The target is the N-terminal MTTase domain of RimO, the ribosomal protein uS12 methylthiotransferase of Thermodesulfovibrio yellowstonii. The site is a mostly helical surface that mixes acidic and hydrophobic side chains with a few lysines.

Target sequence: KNFTVITLGCPKNTVDSRHLIDALTKEGFYYVEEFKKADFVFINTCCFINDAKEESIDEILTAAKFKIDRKLIVFGCLSKRYGKELEKEIPEIDAVFGVDEKDKIIDYIKQFSK

Starting binder, a 121-residue nanobody: EVQLVESGGGLVQAGGSLRLSCAASGFSVESSGMDWYRQAPGKQRVVVASIRRRLSDLYSNSVKGRFTISRDNAKNTVYLQMNSLKPEDTAVYYCAARLFESGGISRYYYWGQGTQVTVSS

Co-folded model of the target and the binder:
């Protein structure tokens, strides 16, 4: 199964995304850069300033519009602050995880590894 | 007042080209989510192209390689360049904008009235 990670905001999110990529690769998933080749699309969100929040929401909405036969997973600090509201407003989101929930993300994804 | 006005539609033969324009007022296209949709006769309105902030613009599979979305911030206008047109591209084309309410994640979608594109064989 292929996955991609869209990383938004600051250098900390880049490190967090790298850690997730490494962990999923160890579990037998394949990283791809192209959205349309991915079975799983992860969006690592930022809410440090209003512009970063709006950018994060725009990326989620754009991914939702082109979502065909793939899972959309949102994580990061926007998810921590607005997770329930995000799920309500954007039903195309398959899962929302907060910061530091890498293990939960891995468990979630492994249910689709058949 | 937020307004989107599409123009540039018309009748064109297969293989031809058209350029659609979406003139925006009441907000800035530079800082907004902007999309083109189309609705063919008897079908649902579907996304055709979206501008992304960090990555290449996204296109539906049916138009990738033939259509190009762009914007001109000075004119506050978004464009859809449509090349190698096919009869299957016949539809009403709509420009759409996403604007955010302050203080939250809520947003409003605004739509133009649409412009008809008819591609004859």
């Amino acid at each position: 199964k292929n996955f991609t990670v869209i990383t938004l905001g600051c250098p900390k999110n880049t490190v967090d995304s790298r850690h997730l990529i490494d962990a999923l690769t160890k579990e037998g998933f394949y990283y791809v850069e192209e959205f349309k080749k991915a079975d799983f699309v992860f969006i690592n969100t930022c809410c440090f300033i209003n512009d970063a929040k709006e950018e994060s929401i725009d990326e989620i909405l754009t991914a939702a519009k082109f979502k065909i036969d793939r899972k959309l997973i949102v994580f990061g600090c926007l998810s921590k602050r607005y997770g329930k509201e995000l799920e309500k407003e954007i039903p195309e989101i398959d899962a929302v995880f907060g910061v530091d929930e890498k293990d939960k993300i891995i468990d979630y994804i492994k249910q689709f590894s058949k | 007042e937020v307004q989107l006005v599409e123009s540039g539609g018309g009748l064109v033969q297969a293989g031809g080209s058209l350029r659609l324009s979406c003139a925006a007022s009441g907000f800035s296209v530079e800082s907004s989510g902007m999309d083109w949709y189309r609705q063919a006769p008897g079908k649902q309105r579907v996304v055709v192209a979206s501008i992304r902030r960090r990555l290449s613009d996204l296109y539906s599979n049916s138009v990738k390689g033939r259509f190009t979305i762009s914007r001109d911030n000075a004119k506050n206008t978004v464009y859809l360049q449509m090349n190698s047109l096919k009869p299957e591209d016949t539809a009403v084309y709509y420009c759409a904008a996403r604007l955010f309410e302050s203080g939250g994640i809520s947003r409003y979608y605004y739509w133009g009235q649409g412009t008809q594109v008819t591609v004859s064989s």

All structures and binding outcomes here are model predictions, so experiments might show something different. Numbering runs sequentially along each chain, without an antibody scheme. Swaps are always in the binder, and each variant is compared with its parent, the best design so far.

## Variant 1

Q: Is R52E+G104L a gain-of-affinity change?

A: No, predicted affinity is about the same. The swaps reverse a charge in CDR2 and add bulk in CDR3. Neither design docks reliably, so contacts offer no explanation. The starting binder remains the parent.

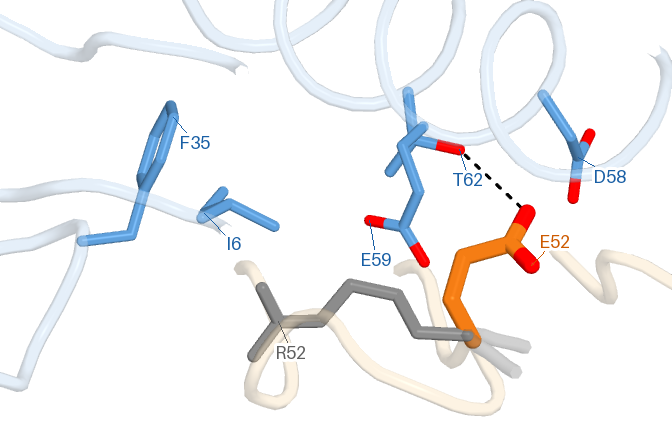
R52E is shown with target Asp58, Glu59 and Thr62, with the old side chain gray, the new one orange and target residues blue. Each close-up shows one of several predicted models, with close polar atoms joined by dashes; the description keeps to bonds found in a majority of the models.

## Variant 2

Q: Does I105L favour binding or disfavour it?

A: It is predicted to disfavour it. Leucine keeps this CDR3 position hydrophobic but moves the side chain's branch point. Shape may therefore matter, though no dependable pose supports that inference.

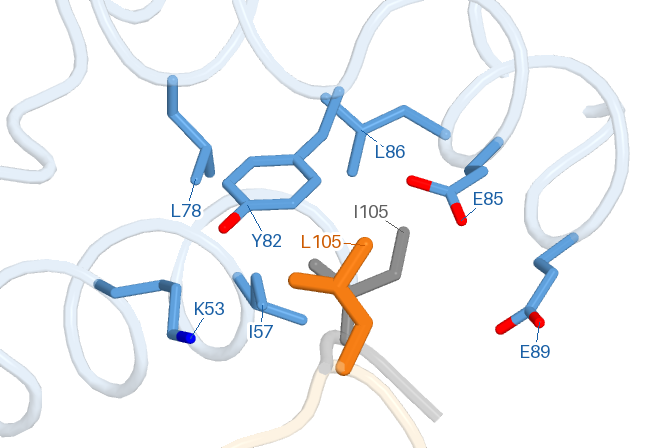
I105L is shown with target Ile57, Tyr82 and Leu86.

## Variant 3

Q: I'm considering ordering R52Y+R53A+I105F+R107N. Does it bind better or worse than the parent?

A: Worse; predicted binding drops. Three arginines leave CDR2 and CDR3, which might reduce attraction to an acidic target, but the placement is uncertain and no swap is isolated.

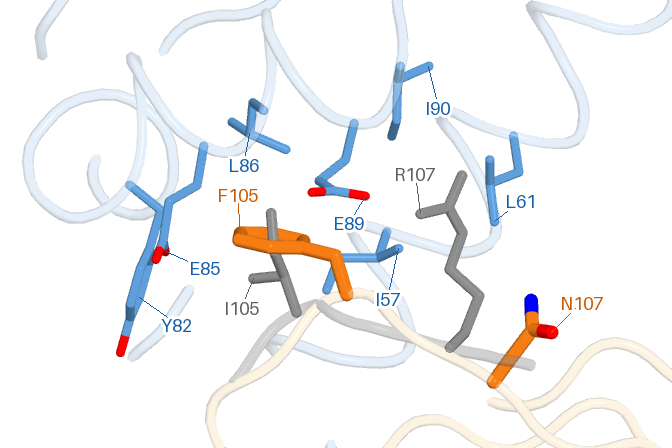
I105F and R107N are shown with target Ile57, Leu61, Tyr82 and Glu89.

## Variant 4

Q: True or false: S50K+R54H+L58V+I105S makes a weaker binder.

A: True, it is modelled as weaker. Three CDR2 swaps accompany the loss of a hydrophobic CDR3 side chain. With no trustworthy pose, the cause stays open.

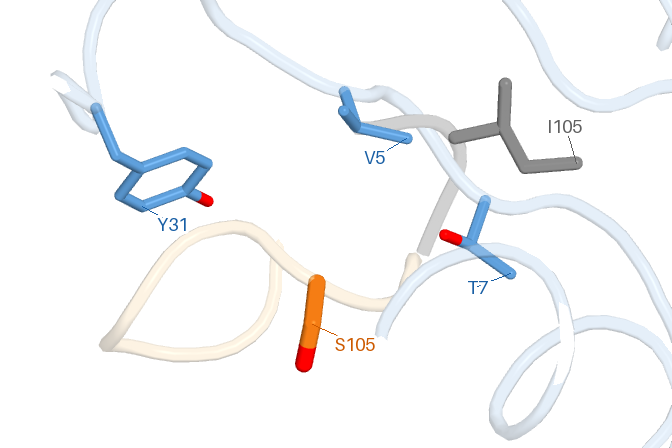
I105S is shown with target Val5, Thr7 and Tyr31, with the old binder laid onto the new pose.

## Variant 5

Q: Is R52W a gain-of-affinity substitution?

A: No, it reduces predicted affinity. A broad, neutral ring replaces a flexible, positive side chain in CDR2. Docking remains too uncertain to say whether size or charge matters.

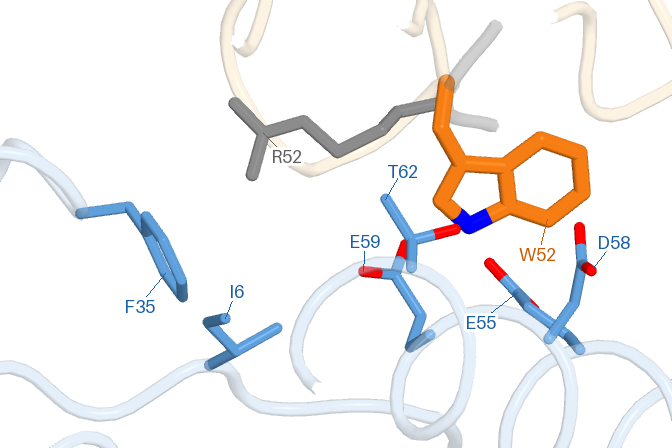
R52W is shown with target Phe35, Glu59 and Thr62.

## Variant 6

Q: Does R98K favour binding or disfavour it?

A: It disfavours it, in the model. Lysine keeps the charge in CDR3 but offers fewer hydrogen-bonding options than arginine. That is only a possible reason, since neither design settles into a clear pose.

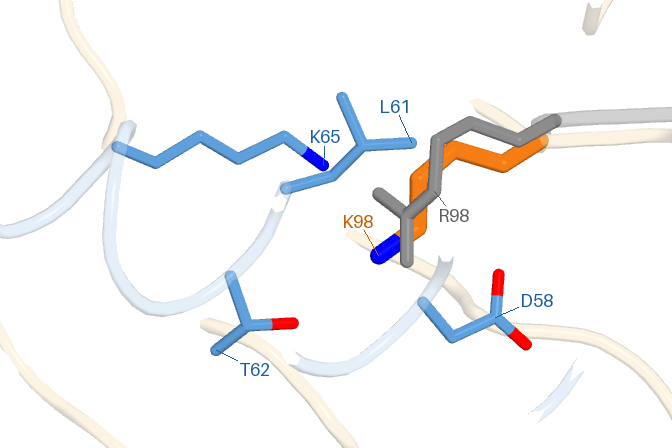
R98K is shown with target Asp58, Leu61, Thr62 and Lys65.

## Variant 7

Q: Before I order F100P+S106K, does it bind better or worse than the parent?

A: Far better; predicted binding improves greatly, and this becomes the parent. A credible pose now appears, with binder Pro100 grazing target Glu54 and binder Lys106 resting against target Glu89. Proline may restrict CDR3 to a useful shape, while lysine brings positive charge to an acidic patch. Neither swap can be credited alone.

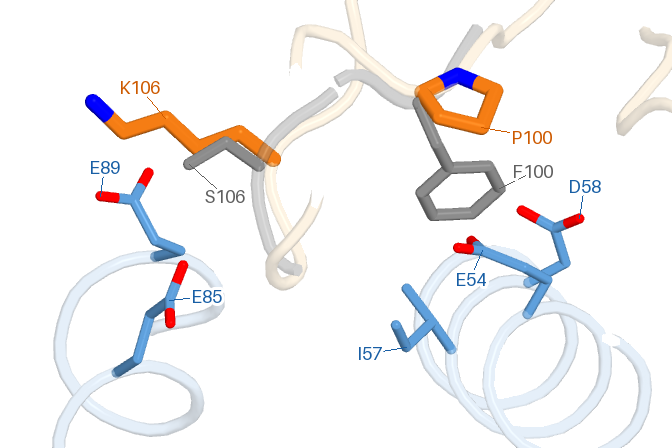
F100P and S106K are shown with target Glu54, Glu85 and Glu89.

## Variant 8

Q: True or false: S50T+Y59D makes a weaker binder.

A: True, it is predicted to be much weaker. In the parent's CDR2, Ser50 lies against target Phe66 and Tyr59 brushes the same ring. The variant has no reliable pose. Threonine's extra methyl may crowd the ring, or aspartate may be unwelcome beside a hydrophobic surface.

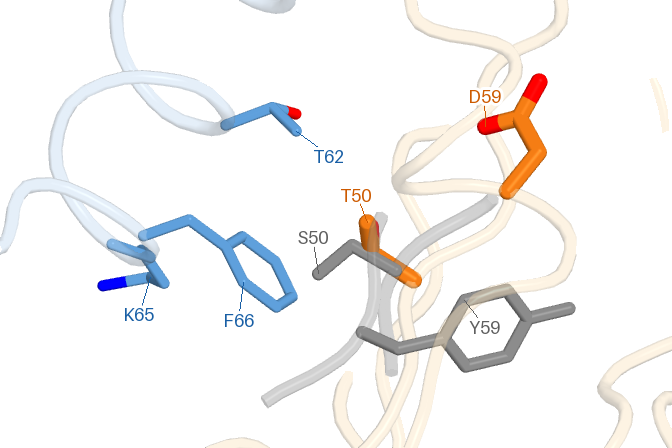
S50T and Y59D are shown with target Thr62, Lys65 and Phe66.

## Variant 9

Q: Is R52I+R54S+L58P+R98D a gain-of-affinity change?

A: No, predicted affinity falls sharply. The parent's Arg52 and Arg54 form salt bridges with target Glu59 and Glu55, respectively. Binder Leu58 covers target Phe35 and Phe66, and binder Arg98 hydrogen-bonds to target Thr62 and the Asp58 backbone. With all four replaced, docking becomes uncertain, plausibly because both charge pairing and hydrophobic contact suffer.

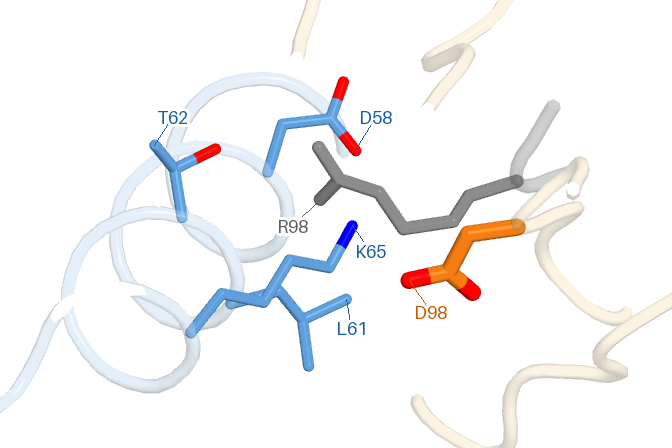
R98D is shown with target Asp58, Leu61, Thr62 and Lys65.

## Variant 10

Q: Does R54Y+G104A favour binding or disfavour it?

A: It strongly disfavours predicted binding. Binder Tyr54 still touches target Glu55 but cannot keep arginine's salt bridge. Binder Ala104, like the glycine before it, only skims the target. Binder Arg53 and Arg98 also lose packing against target Glu55 and Lys65, respectively. The missing charge, a loop shape that needs glycine, or both could be responsible.

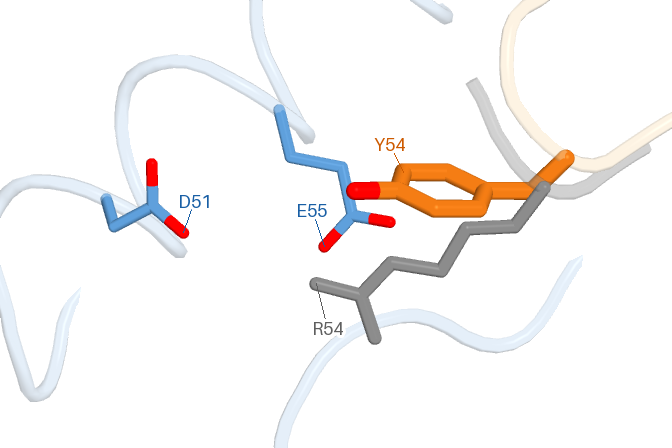
R54Y is shown with target Asp51 and Glu55.

## Variant 11

Q: If I order R53H+I105Q, should I expect better or worse binding than the parent's?

A: Far worse; predicted binding drops steeply. The parent's Arg53 forms a salt bridge with target Asp51, and its Ile105 nestles among target Ile57, Tyr82, Glu85, Leu86 and Glu89. The variant cannot be placed reliably. Histidine is mostly neutral and glutamine is polar, so each probably suits its spot less well.

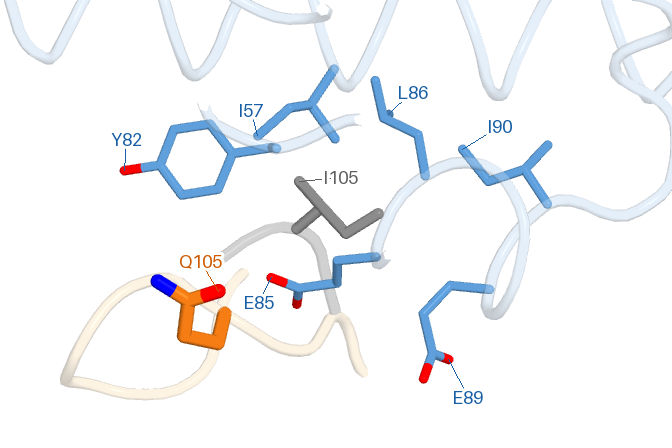
I105Q is shown with target Ile57, Tyr82 and Leu86, with the variant laid onto the parent's pose.

## Variant 12

Q: True or false: Y109E makes a weaker binder.

A: False; predicted binding barely shifts. In CDR3, binder Tyr109 lies along target Lys65 and hydrogen-bonds to it, whereas glutamate forms a salt bridge with it. The trade seems roughly even, and the parent keeps its tyrosine.

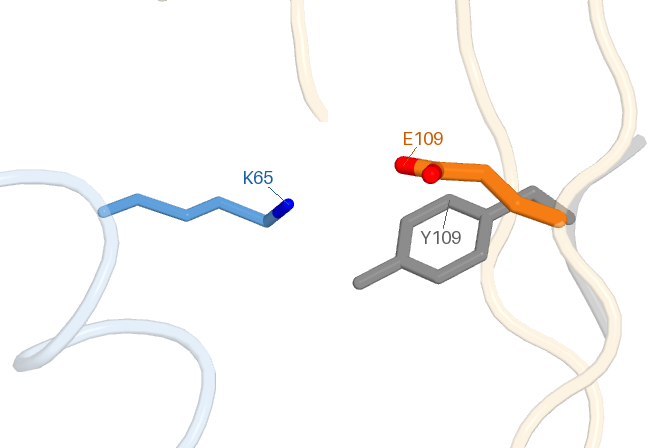
Y109E is shown with target Lys65.

## Variant 13

Q: Is Y108K a gain-of-affinity substitution?

A: Yes, predicted affinity improves, and the swap is carried forward. Neither residue at this CDR3 position makes a lasting target contact, so contacts do not explain the gain. Longer-range attraction to the acidic surface is one possibility, and an effect on loop shape is another.

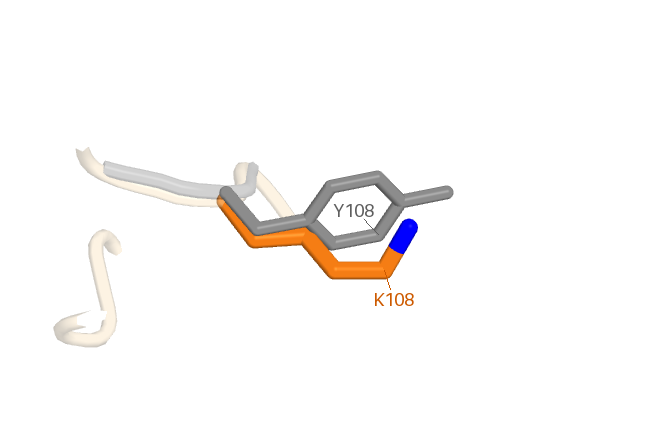
Y108K is shown, with no target residue close enough to draw.

## Variant 14

Q: Does R107F favour binding or disfavour it?

A: It is computed to disfavour it. In CDR3, binder Arg107 forms salt bridges with target Glu54 and Asp58 and hydrogen-bonds to the Glu54 backbone. Phenylalanine keeps the packing against target Ile57 and Leu61 and touches Glu54, but loses those polar links. New contacts elsewhere, including a backbone hydrogen bond from binder Gly104 to target Lys53, apparently do not compensate.

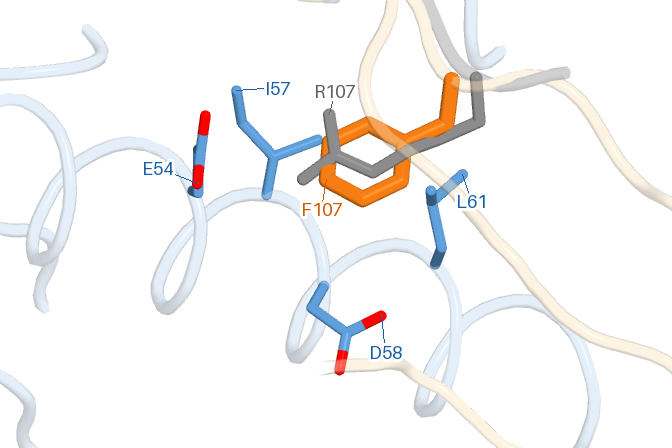
R107F is shown with target Glu54, Ile57, Asp58 and Leu61.

## Variant 15

Q: I'm deciding whether to order R52S+S56T+L58R+R107F. Does it bind better or worse than the parent?

A: Better; predicted binding improves, and all four swaps pass into the new parent. Binder Ser52 makes a hydrogen bond to target Glu59 in place of a salt bridge, and binder Thr56 adds another where serine had no stable contact. Binder Arg58 keeps leucine's contacts with target Phe35 and Phe66 and also reaches Thr62. Binder Phe107 lies across target Glu54, Ile57, Asp58 and Leu61.

Elsewhere, binder Asp35 and Arg53 gain salt bridges with target Lys65 and Glu54, respectively, while binder Arg54 loses its bridge to target Glu55. Since R107F alone is unfavourable, the CDR2 swaps probably outweigh it or change how it fits.

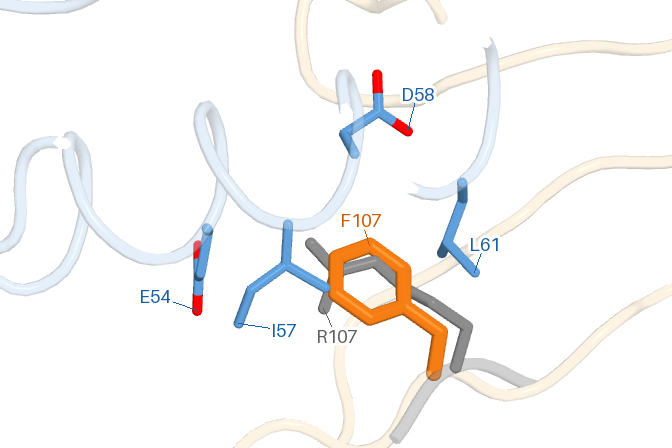
R107F is shown with target Glu54, Ile57, Asp58 and Leu61.

## Variant 16

Q: True or false: L55G+R58L makes a weaker binder.

A: False, it is predicted to be stronger, and it becomes the parent. The restored binder Leu58 meets target Phe35, Thr62 and Phe66, as arginine does, while binder position 55 has no stable contact before or after. Binder Arg54 gains a salt bridge with target Glu59, and binder Asp35 loses its bridge to target Lys65. Leucine may suit the aromatic patch better, or glycine may let CDR2 relax.

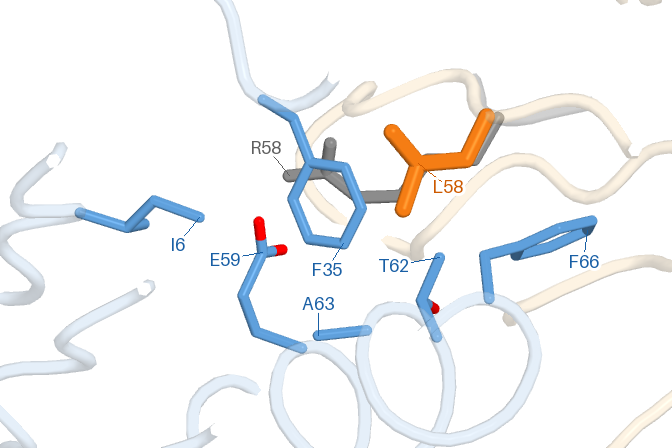
R58L is shown with target Phe35, Thr62 and Phe66.

## Variant 17

Q: Is S52Y+R98E a gain-of-affinity change?

A: No, it greatly reduces predicted affinity. Binder Tyr52 keeps serine's contacts with target Glu59 and Thr62. Binder Glu98 pairs with target Lys65, removing a close approach of like charges, but gives up arginine's salt bridge to target Asp58 and its hydrogen bonds to that residue's backbone and to Thr62. Losing this network is a likely cause, although tyrosine's bulk may contribute.

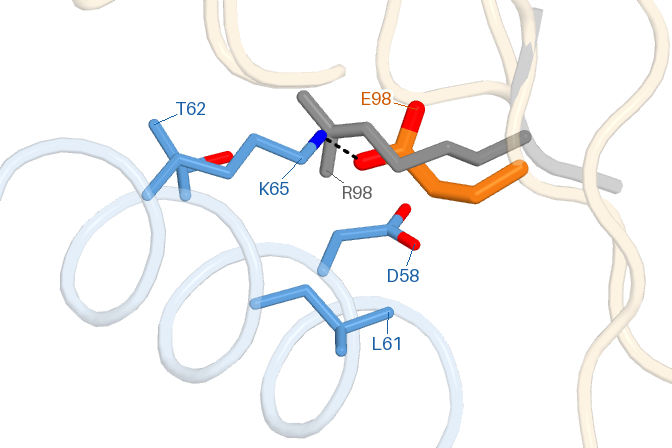
R98E is shown with target Asp58, Leu61, Thr62 and Lys65.

## What the predictions favour

The best design is variant 16, which carries R52S+L55G+S56T+F100P+S106K+R107F+Y108K. It is predicted to bind far better than the start, with a confidently modelled interface.

Final sequence: EVQLVESGGGLVQAGGSLRLSCAASGFSVESSGMDWYRQAPGKQRVVVASISRRGTDLYSNSVKGRFTISRDNAKNTVYLQMNSLKPEDTAVYYCAARLPESGGIKFKYYWGQGTQVTVSS

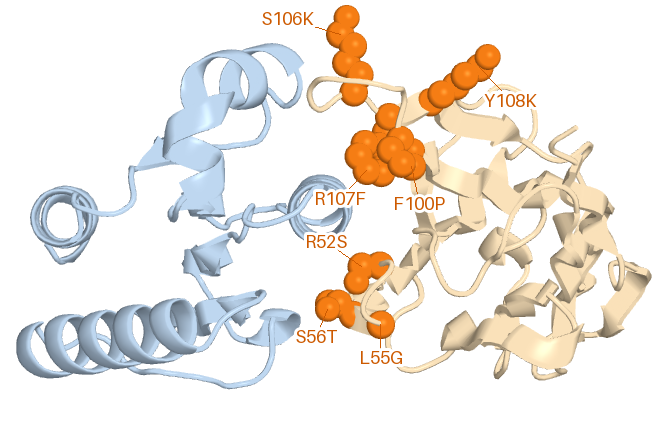
The final complex is shown with the target pale blue, the binder pale orange and side chains that differ from the start as orange spheres.

The predictions favour positive side chains facing the target's acidic helix: binder Arg53 with target Asp51 and Glu54, binder Arg54 with target Glu59, and binder Arg98 with target Asp58. Small hydroxyl residues at binder positions 52 and 56 also suit target Glu59.

Hydrophobic contacts complete the interface. Binder Leu58 covers target Phe35 and Phe66, and binder Ile105 fits among target Ile57, Tyr82 and Leu86. Binder position 107 spans target Ile57 and Leu61, where arginine beats phenylalanine in the only direct comparison. CDR3 also benefits from Pro100 and Lys106 as a pair, and from Lys108, while position 109 can meet target Lys65 with tyrosine or glutamate.

The predictions argue against replacing binder Arg98 or Ile105, where even conservative swaps fare worse in the starting design. On the less direct evidence of combined swaps, they also discourage removing the charge at binder positions 53 and 54 or disturbing binder Ser50 and Tyr59 beside target Phe66.